The target is an LprI family lysozyme inhibitor protein from Burkholderia gladioli.

Target sequence: MKSVRGRALLTFAVFATDFVAGVSEVPAAGFDCRYAKSHVEKLICADTELSRLDSKLKDLFVKVQNETSGHDGETGTLIDPIGDEQRQWRETVRDRCPDASCLRKAYDARIRQVQEKWSEVLR

Starting minibinder: MTDEELREIVEELIDAAERRDRRAFFRLWRRLRRRKPSTALGQDALGVASGYGFLAFAPDGSEEENQAYLDRIIHILRRILERLDAQ

The predicted pose of the binder on its target:
């Protein structure tokens, strides 16, 4: 009587389709909340309205940056006016907020500021 | 866009920058941007007008800072005209 245990295992390499897109929650913020490290980033990710405001600001930022950044043709230096402003706002305004209420005010004010200052690009 | 069309826009951008005419400068910038220049000189002109232009006319910039950016724009655009003439 012979064993049939010599057959090769068909490994299900079903990398088929995790229907992951239908299951996993896409981060609502403009950054990947799986990598939120700071207190402020964690506050943003835990608050649905703050996450929405962060995504809105990122969408405005990307649109403006795509149209306004450039290079100094002699030095090759990147000229990125809104990139510099956004970094400064994050460091001196957003990251100094102690709570969600402060953050909501900071995002509301920054979104209005970007829309007003950069209206030539956003039209 | 042709080199002659680029030369014309660059000359007008220089004039607008020298006059500190924000409205004329950004009208010319939009015209250059819509042309999507494919040459190195055209891309250099658009790049400096974009980056430094928005700094030069910033409403919250000091007069000294704004003038420094205008001077840089004018310098680079004049160099672009020289390079167009050398072709």
């Amino acid at each position: 009587m012979k064993s049939v245990r010599g057959r090769a295992l068909l490994t299900f390499a079903v990398f088929a389709t995790d229907f992951v897109a239908g299951v996993s929650e896409v981060p609502a913020a403009g950054f990947d909340c799986r990598y939120a490290k700071s207190h402020v980033e964690k506050l943003i990710c835990a608050d649905t309205e703050l996450s929405r405001l962060d995504s809105k600001l990122k969408d405005l930022f990307v649109k403006v940056q795509n149209e306004t950044s450039g290079h100094d043709g002699e030095t090759g230096t990147l000229i990125d006016p809104i990139g510099d402003e956004q970094r400064q706002w994050r460091e001196t305004v957003r990251d100094r907020c102690p709570d969600a209420s402060c953050l909501r005010k900071a995002y509301d004010a920054r979104i209005r500021q970007v829309q007003e200052k950069w209206s030539e690009v956003l039209r | 866009m042709t080199d002659e069309e680029l030369r014309e826009i660059v000359e007008e951008l220089i004039d607008a920058a020298e006059r500190r005419d924000r409205r004329a400068f950004f009208r010319l910038w939009r015209r250059l941007r819509r042309r999507k220049p494919s040459t190195a000189l055209g891309q250099d002109a658009l790049g400096v007008a974009s980056g430094y232009g928005f700094l030069a006319f910033a409403p919250d910039g000091s007069e000294e800072e704004n003038q420094a950016y205008l001077d840089r724009i004018i310098h680079i655009l004049r160099r672009i005209l020289e390079r167009l003439d050398a072709q």

All structures and outcomes here are computer predictions, untested by experiment.

Should Tyr52Val/Asp60Gln be considered a gain-of-binding variant of the starting binder? Its Tyr52 hydrogen-bonds to target Asp72 and rests against target Ile79, while its Asp60 forms a salt bridge with target Lys117. No, predicted binding falls sharply, and no reliable pose emerges. Valine lacks tyrosine's reach and hydroxyl, and glutamine lacks aspartate's charge, so either could be responsible.

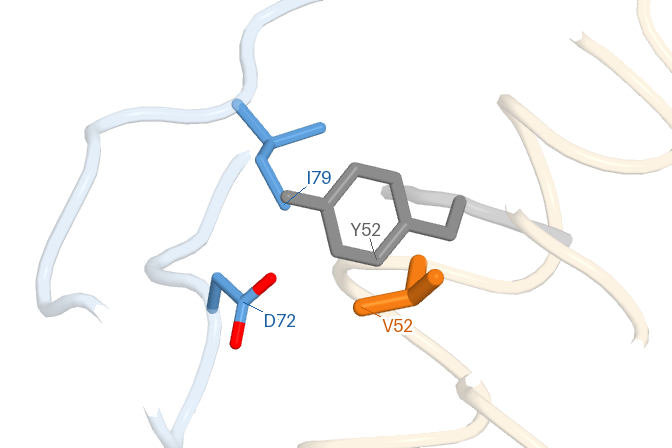
Tyr52Val beside target Asp72 and Ile79, with old side chains gray, new ones orange and target residues blue. Dashes in these pictures mark polar contacts in a single prediction; some don't hold up in repeat predictions, and the text doesn't count them.

How would Arg22Thr/Arg72Tyr change the interaction? Binder Arg22 pairs with target Glu120, and binder Arg72 with target Asp72 and Glu74. It would greatly weaken predicted binding, leaving the pose uncertain. Removing two positive charges that face acidic residues is the likely cause.

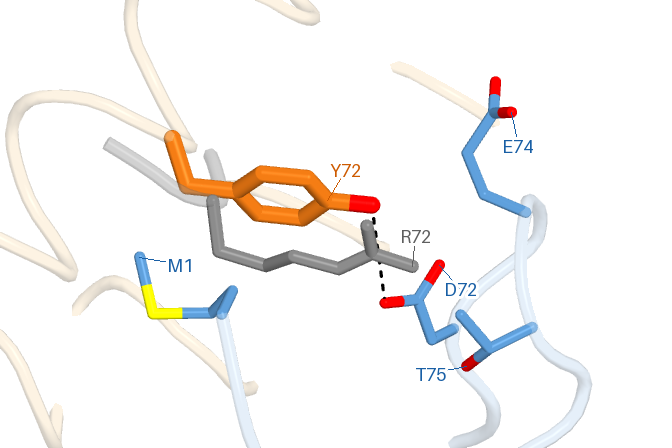
Arg72Tyr beside target Asp72, Glu74 and Thr75.

Up, down or flat: binding after Val48Ile/Tyr52Trp/Ile76Met? Binder Val48 and Ile76 only graze target His71 and Asp72, respectively, while Tyr52 engages target Asp72 and Ile79. Far down, by prediction, with no dependable pose. Tryptophan may be too bulky to replace tyrosine, though the other mutations could contribute.

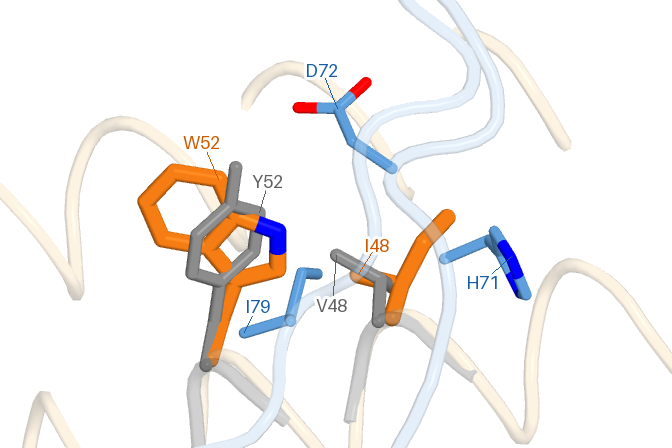
Tyr52Trp and Val48Ile overlaid on the earlier pose, near target His71, Asp72 and Ile79.

Is Phe25Tyr/Ala58Ser an upgrade? Binder Phe25 has no consistent target contact, and Ala58, in a loop, brushes target Lys117. Yes, a predicted upgrade, and it becomes the current lead. Ser58 hydrogen-bonds to target Lys117, while Tyr25 still makes no regular contact. The new bond may help, but the mutations are not tested separately.

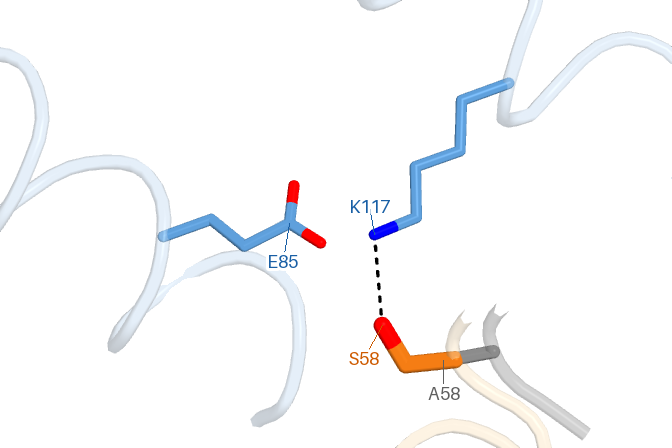
Ala58Ser beside target Glu85 and Lys117.

Does Ser50Thr count as a gain-of-binding variant? Ser50, in the binder's third helix, sits against target Thr68. Yes, it gains predicted binding and becomes the current lead. Thr50 keeps that contact. Binder Gly51 loses a backbone hydrogen bond to target Thr68, but binder Asp44 and the backbones of Gly47 and Val48 now bond to target His71. The added methyl group seems to reseat the helix.

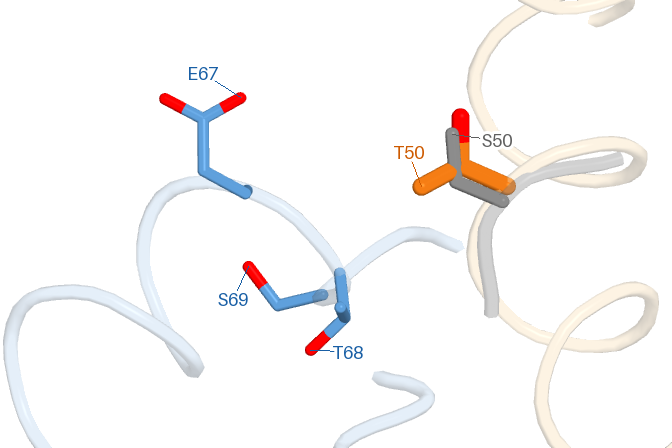
Ser50Thr beside target Glu67, Thr68 and Ser69.

What would Gly51Pro do to the interaction? Binder Gly51 lies lightly against target Thr68, Ser69, Gly70, Ile79 and Pro81. It would weaken predicted binding. Pro51 presses against all of these but Thr68, yet the hydrogen bonds to target His71 disappear. With these neighbors, the rigid ring apparently costs more in bonding than it adds in packing.

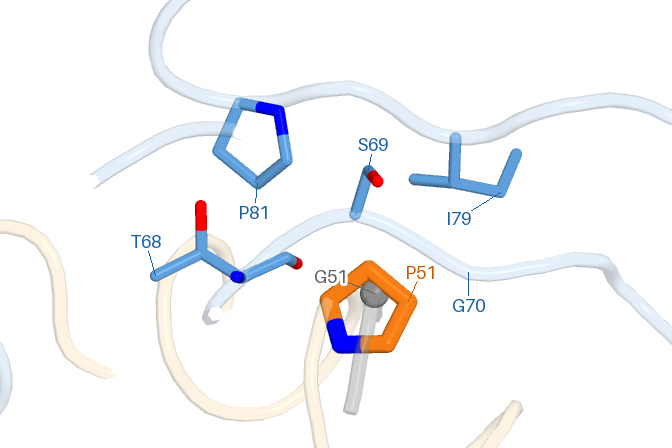
Gly51Pro among target Ser69, Gly70, Ile79 and Pro81.

Is binding up, down or flat after Arg33His/Ser50's replacement Thr50Asn?
Binder Arg33 forms a salt bridge with target Glu67, and Thr50 touches target Thr68. Down, in the prediction. His33 hydrogen-bonds to target Glu67, and Asn50 bonds to the backbone of target Glu67 and Ser69. These additions may not repay the lost charge pairing or threonine's fit.

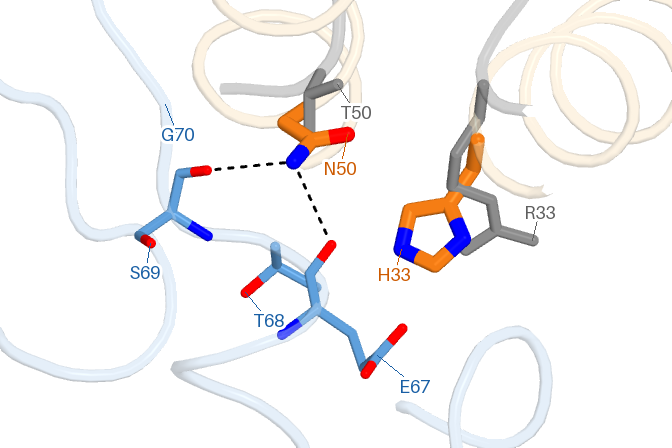
Thr50Asn and Arg33His beside target Glu67, Thr68 and Ser69.

Is Trp29Leu/His75Arg/Ile76Glu an upgrade? Binder Trp29 skims target Glu67, His75 hydrogen-bonds to target Glu74, and Ile76 leans on target Asp72. No, more of a predicted sidegrade, so the current lead stays. Leu29 and Arg75 make no lasting contact. Glu76 bonds to the backbone of target Gly73 but brings negative charge near target Asp72 and Glu74, and binder Arg30 and Arg72 lose salt bridges to target Glu120 and Glu74. The contacts do not explain why this costs so little.

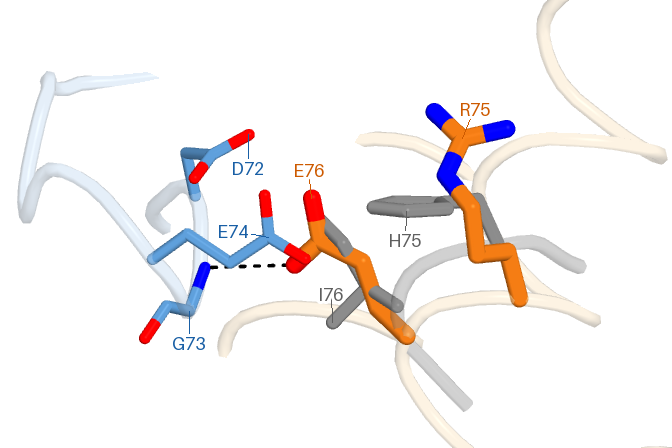
Ile76Glu and His75Arg beside target Asp72, Gly73 and Glu74.

Should Gly51Met/Phe54Leu be considered a gain-of-binding variant? Binder Gly51 makes only glancing contacts, while Phe54 nestles among target Thr68, Pro81, Trp118 and Val121. No, it loses much of its predicted binding. The binder shifts, with Met51 meeting target Gly70 and Ile79 and Leu54 meeting target Trp118 and Glu120, and the bonds to target His71 vanish. Methionine may crowd its site, while leucine may fill the aromatic ring's space poorly.

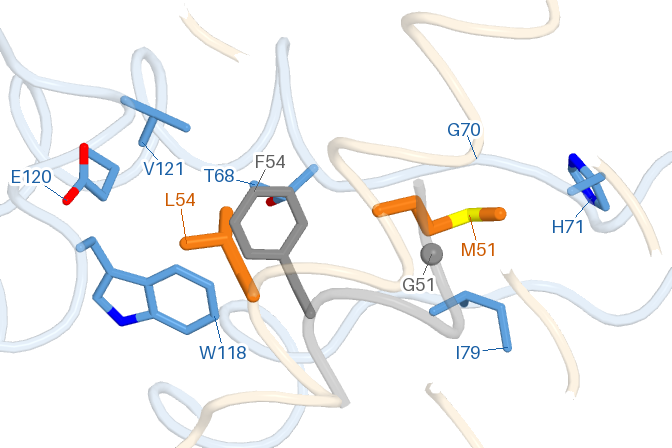
Phe54Leu and Gly51Met near target Gly70, Ile79, Trp118 and Glu120.

How would Val48Thr/Gly51Pro/Phe54Tyr change the interaction? Binder Val48 shares a backbone hydrogen bond with target His71, Gly51 grazes the patch around target Ile79, and Phe54 lies against target Trp118 and its neighbors. It would strengthen predicted binding, making this the current lead. Thr48 bonds to the backbone of target Gly73, Pro51 fits against target Ser69, Gly70, Ile79 and Pro81, and Tyr54 contacts target Thr68, Trp118 and Val121. Binder Asp44 and Ile76 gain packing on target Gly73, although Asp44 loses its hydrogen bond and Arg30 its salt bridge. Since proline alone was unfavorable, its partners probably change how it is accommodated.

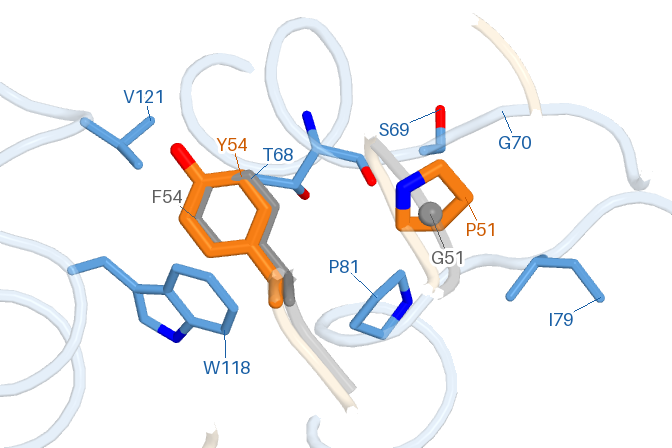
Phe54Tyr and Gly51Pro among target Thr68, Ile79, Pro81, Trp118 and Val121.

Up, down or flat: binding after Thr50Ser? Binder Thr50 rests on target Thr68. Down, as modelled. Ser50 keeps the contact, and binder Arg33 and Pro51 even add packing, so the contacts do not account for the drop. Still, threonine now beats serine in two backgrounds, suggesting its methyl group matters.

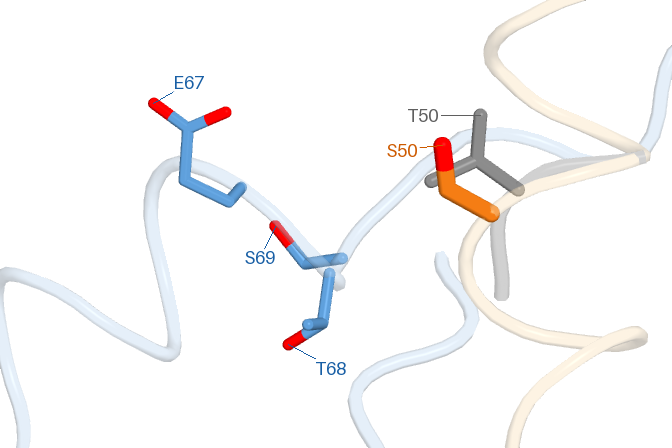
Thr50Ser beside target Glu67, Thr68 and Ser69.

Would Gly47Leu/Tyr52Lys/His75Tyr be an upgrade? Binder Gly47 bonds backbone to backbone with target His71, Tyr52 engages target Asp72 and Ile79, and His75 bonds to target Glu74. No, a large predicted downgrade, with no convincing pose. Leucine may obstruct the close backbone approach, and lysine, despite its complementary charge, cannot reproduce tyrosine's flat packing surface.

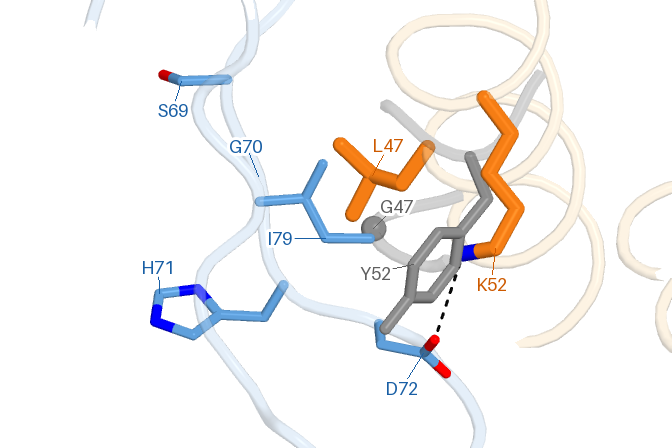
Tyr52Lys and Gly47Leu near target His71, Asp72 and Ile79.

Is Tyr25Phe/Thr48Val a gain-of-binding variant? Binder Tyr25 has no persistent target contact, while Thr48 bonds to the backbone of target Gly73. No, predicted binding drops steeply and the pose is unresolved. Each mutation removes a hydroxyl. Earlier leads tolerated valine, so the Thr48 bond may matter particularly alongside Pro51, though a role for Tyr25 remains possible.

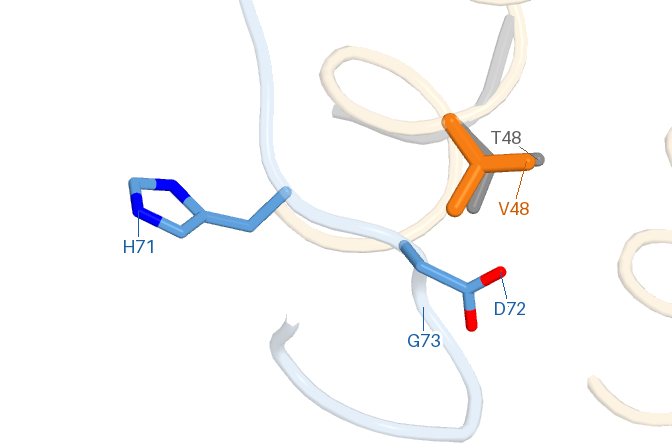
Thr48Val overlaid on the earlier pose, near target His71, Asp72 and Gly73.

How would Arg33Leu/Tyr54Phe/Arg72Ile affect the interaction? Binder Arg33 pairs with target Glu67, Tyr54 contacts target Thr68, Trp118 and Val121, and binder Arg72 pairs with target Asp72 and Glu74. It would weaken predicted binding. Phe54 keeps the same partners, but Leu33 and Ile72 lose hold of the target, and binder Gly47 loses its backbone bond. The missing salt bridges are a plausible explanation.

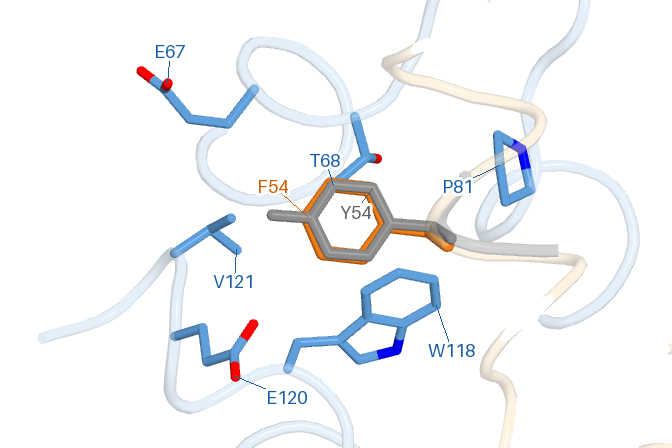
Tyr54Phe among target Thr68, Trp118 and Val121.

Does binding go up, down or stay flat after Thr48Leu? Binder Thr48 hydrogen-bonds to the backbone of target Gly73. Far down, by prediction, with no trustworthy pose. This single mutation shows how sensitive the position is. Leucine is larger and cannot make the side-chain bond, and either difference could matter.

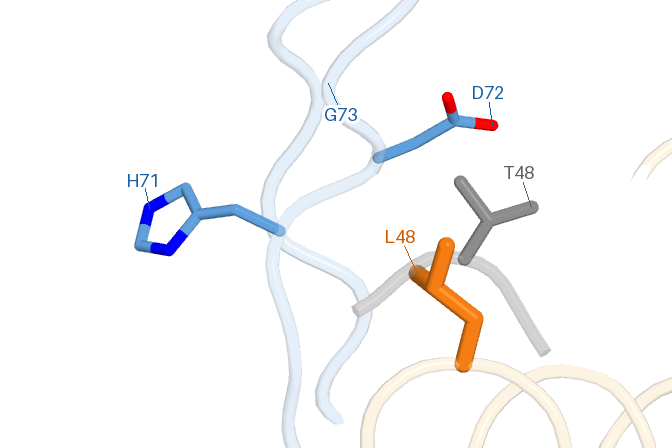
Thr48Leu beside target His71, Asp72 and Gly73.

Is Asp44Leu/Pro51Glu/Tyr54Gly an upgrade? Binder Asp44 touches target Gly73, Pro51 sits against target Ile79 and its surroundings, and Tyr54 covers target Trp118 and Val121. No, a severe predicted downgrade, without a settled pose. Glutamate likely puts charge against a largely nonpolar patch, while glycine removes the aromatic packing and may loosen the helix.

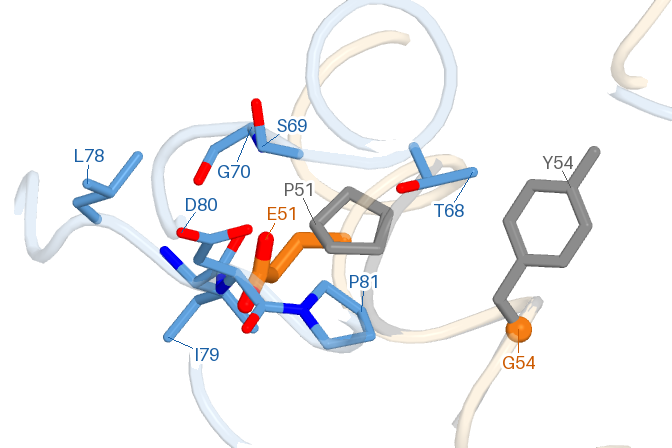
Pro51Glu and Tyr54Gly overlaid on the earlier pose, near target Thr68, Ile79 and Pro81.

Should Pro51Gly be considered a gain-of-binding variant? Binder Pro51 lies against target Ser69, Gly70, Ile79 and Pro81. No, it loses predicted binding. Gly51 only skims this surface, although binder Asp44 recovers its bond to target His71. Proline's packing thus appears worthwhile with Thr48 and Tyr54 present, whereas glycine fared better with Val48 and Phe54.

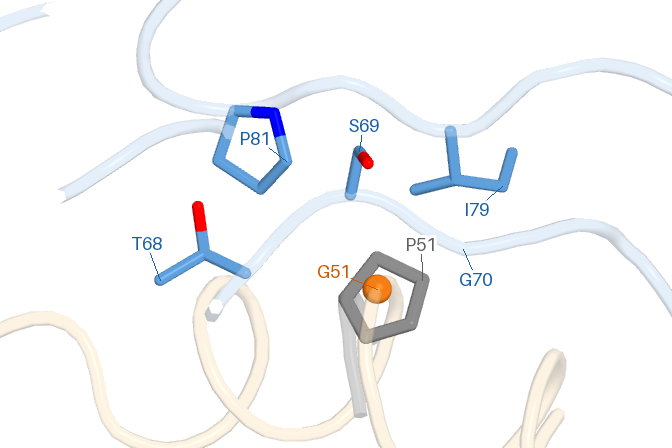
Pro51Gly among target Ser69, Gly70, Ile79 and Pro81.

What would Arg33Phe/Tyr52Gln/Asp60Glu do to the interaction? Binder Arg33 pairs with target Glu67, Tyr52 engages target Asp72 and Ile79, and Asp60 pairs with target Lys117 near target Glu85. It would greatly weaken predicted binding, and no clear pose results. Losing both a salt bridge and an aromatic contact may be too much, though no one mutation can be blamed.

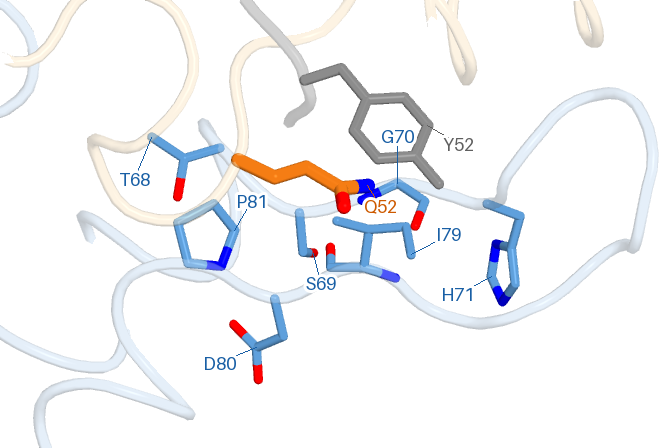
Tyr52Gln overlaid on the earlier pose, near target Gly70, His71 and Ile79.

The best design overall carries Phe25Tyr/Val48Thr/Ser50Thr/Gly51Pro/Phe54Tyr/Ala58Ser. It has a confidently modelled interface and is predicted to bind far better than the start.

Final sequence: MTDEELREIVEELIDAAERRDRRAYFRLWRRLRRRKPSTALGQDALGTATPYGYLAFSPDGSEEENQAYLDRIIHILRRILERLDAQ

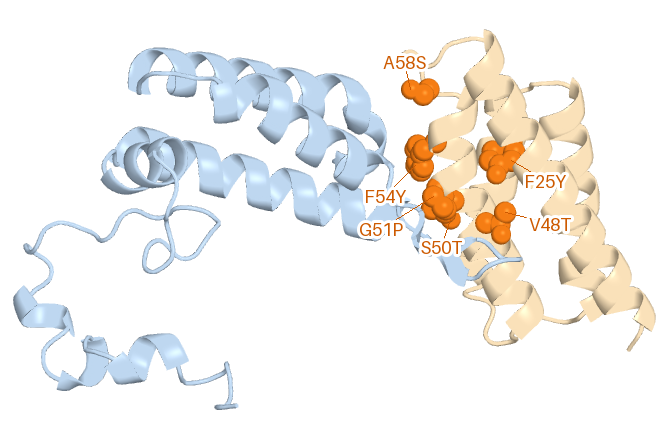
The final complex, with the target pale blue, the binder pale orange and mutated side chains as orange spheres.

The predictions favor a closely fitted third helix in the binder. Gly47 allows a backbone bond to target His71, Thr48 offers a small polar side chain to target Gly73, and Thr50 suits target Thr68 better than serine does. Pro51 fills the patch by target Ile79 and Pro81, but helps only in the design that also has Thr48 and Tyr54. Position 54 appears to need an aromatic ring against target Trp118 and Val121. Tyr52 looks worth keeping for target Asp72 and Ile79: every variant replacing it fares far worse, although all carry other mutations.

Around this core, the predictions favor complementary charges: binder Arg22 for target Glu120, Arg33 for target Glu67, Arg72 and Arg79 for the acidic patch at target Asp72 and Glu74, and Asp60 for target Lys117. They argue against leucine at binder position 48 and, less directly, against bulk at 47, long or charged side chains at 51, and stripping away the arginines that face the target's acids.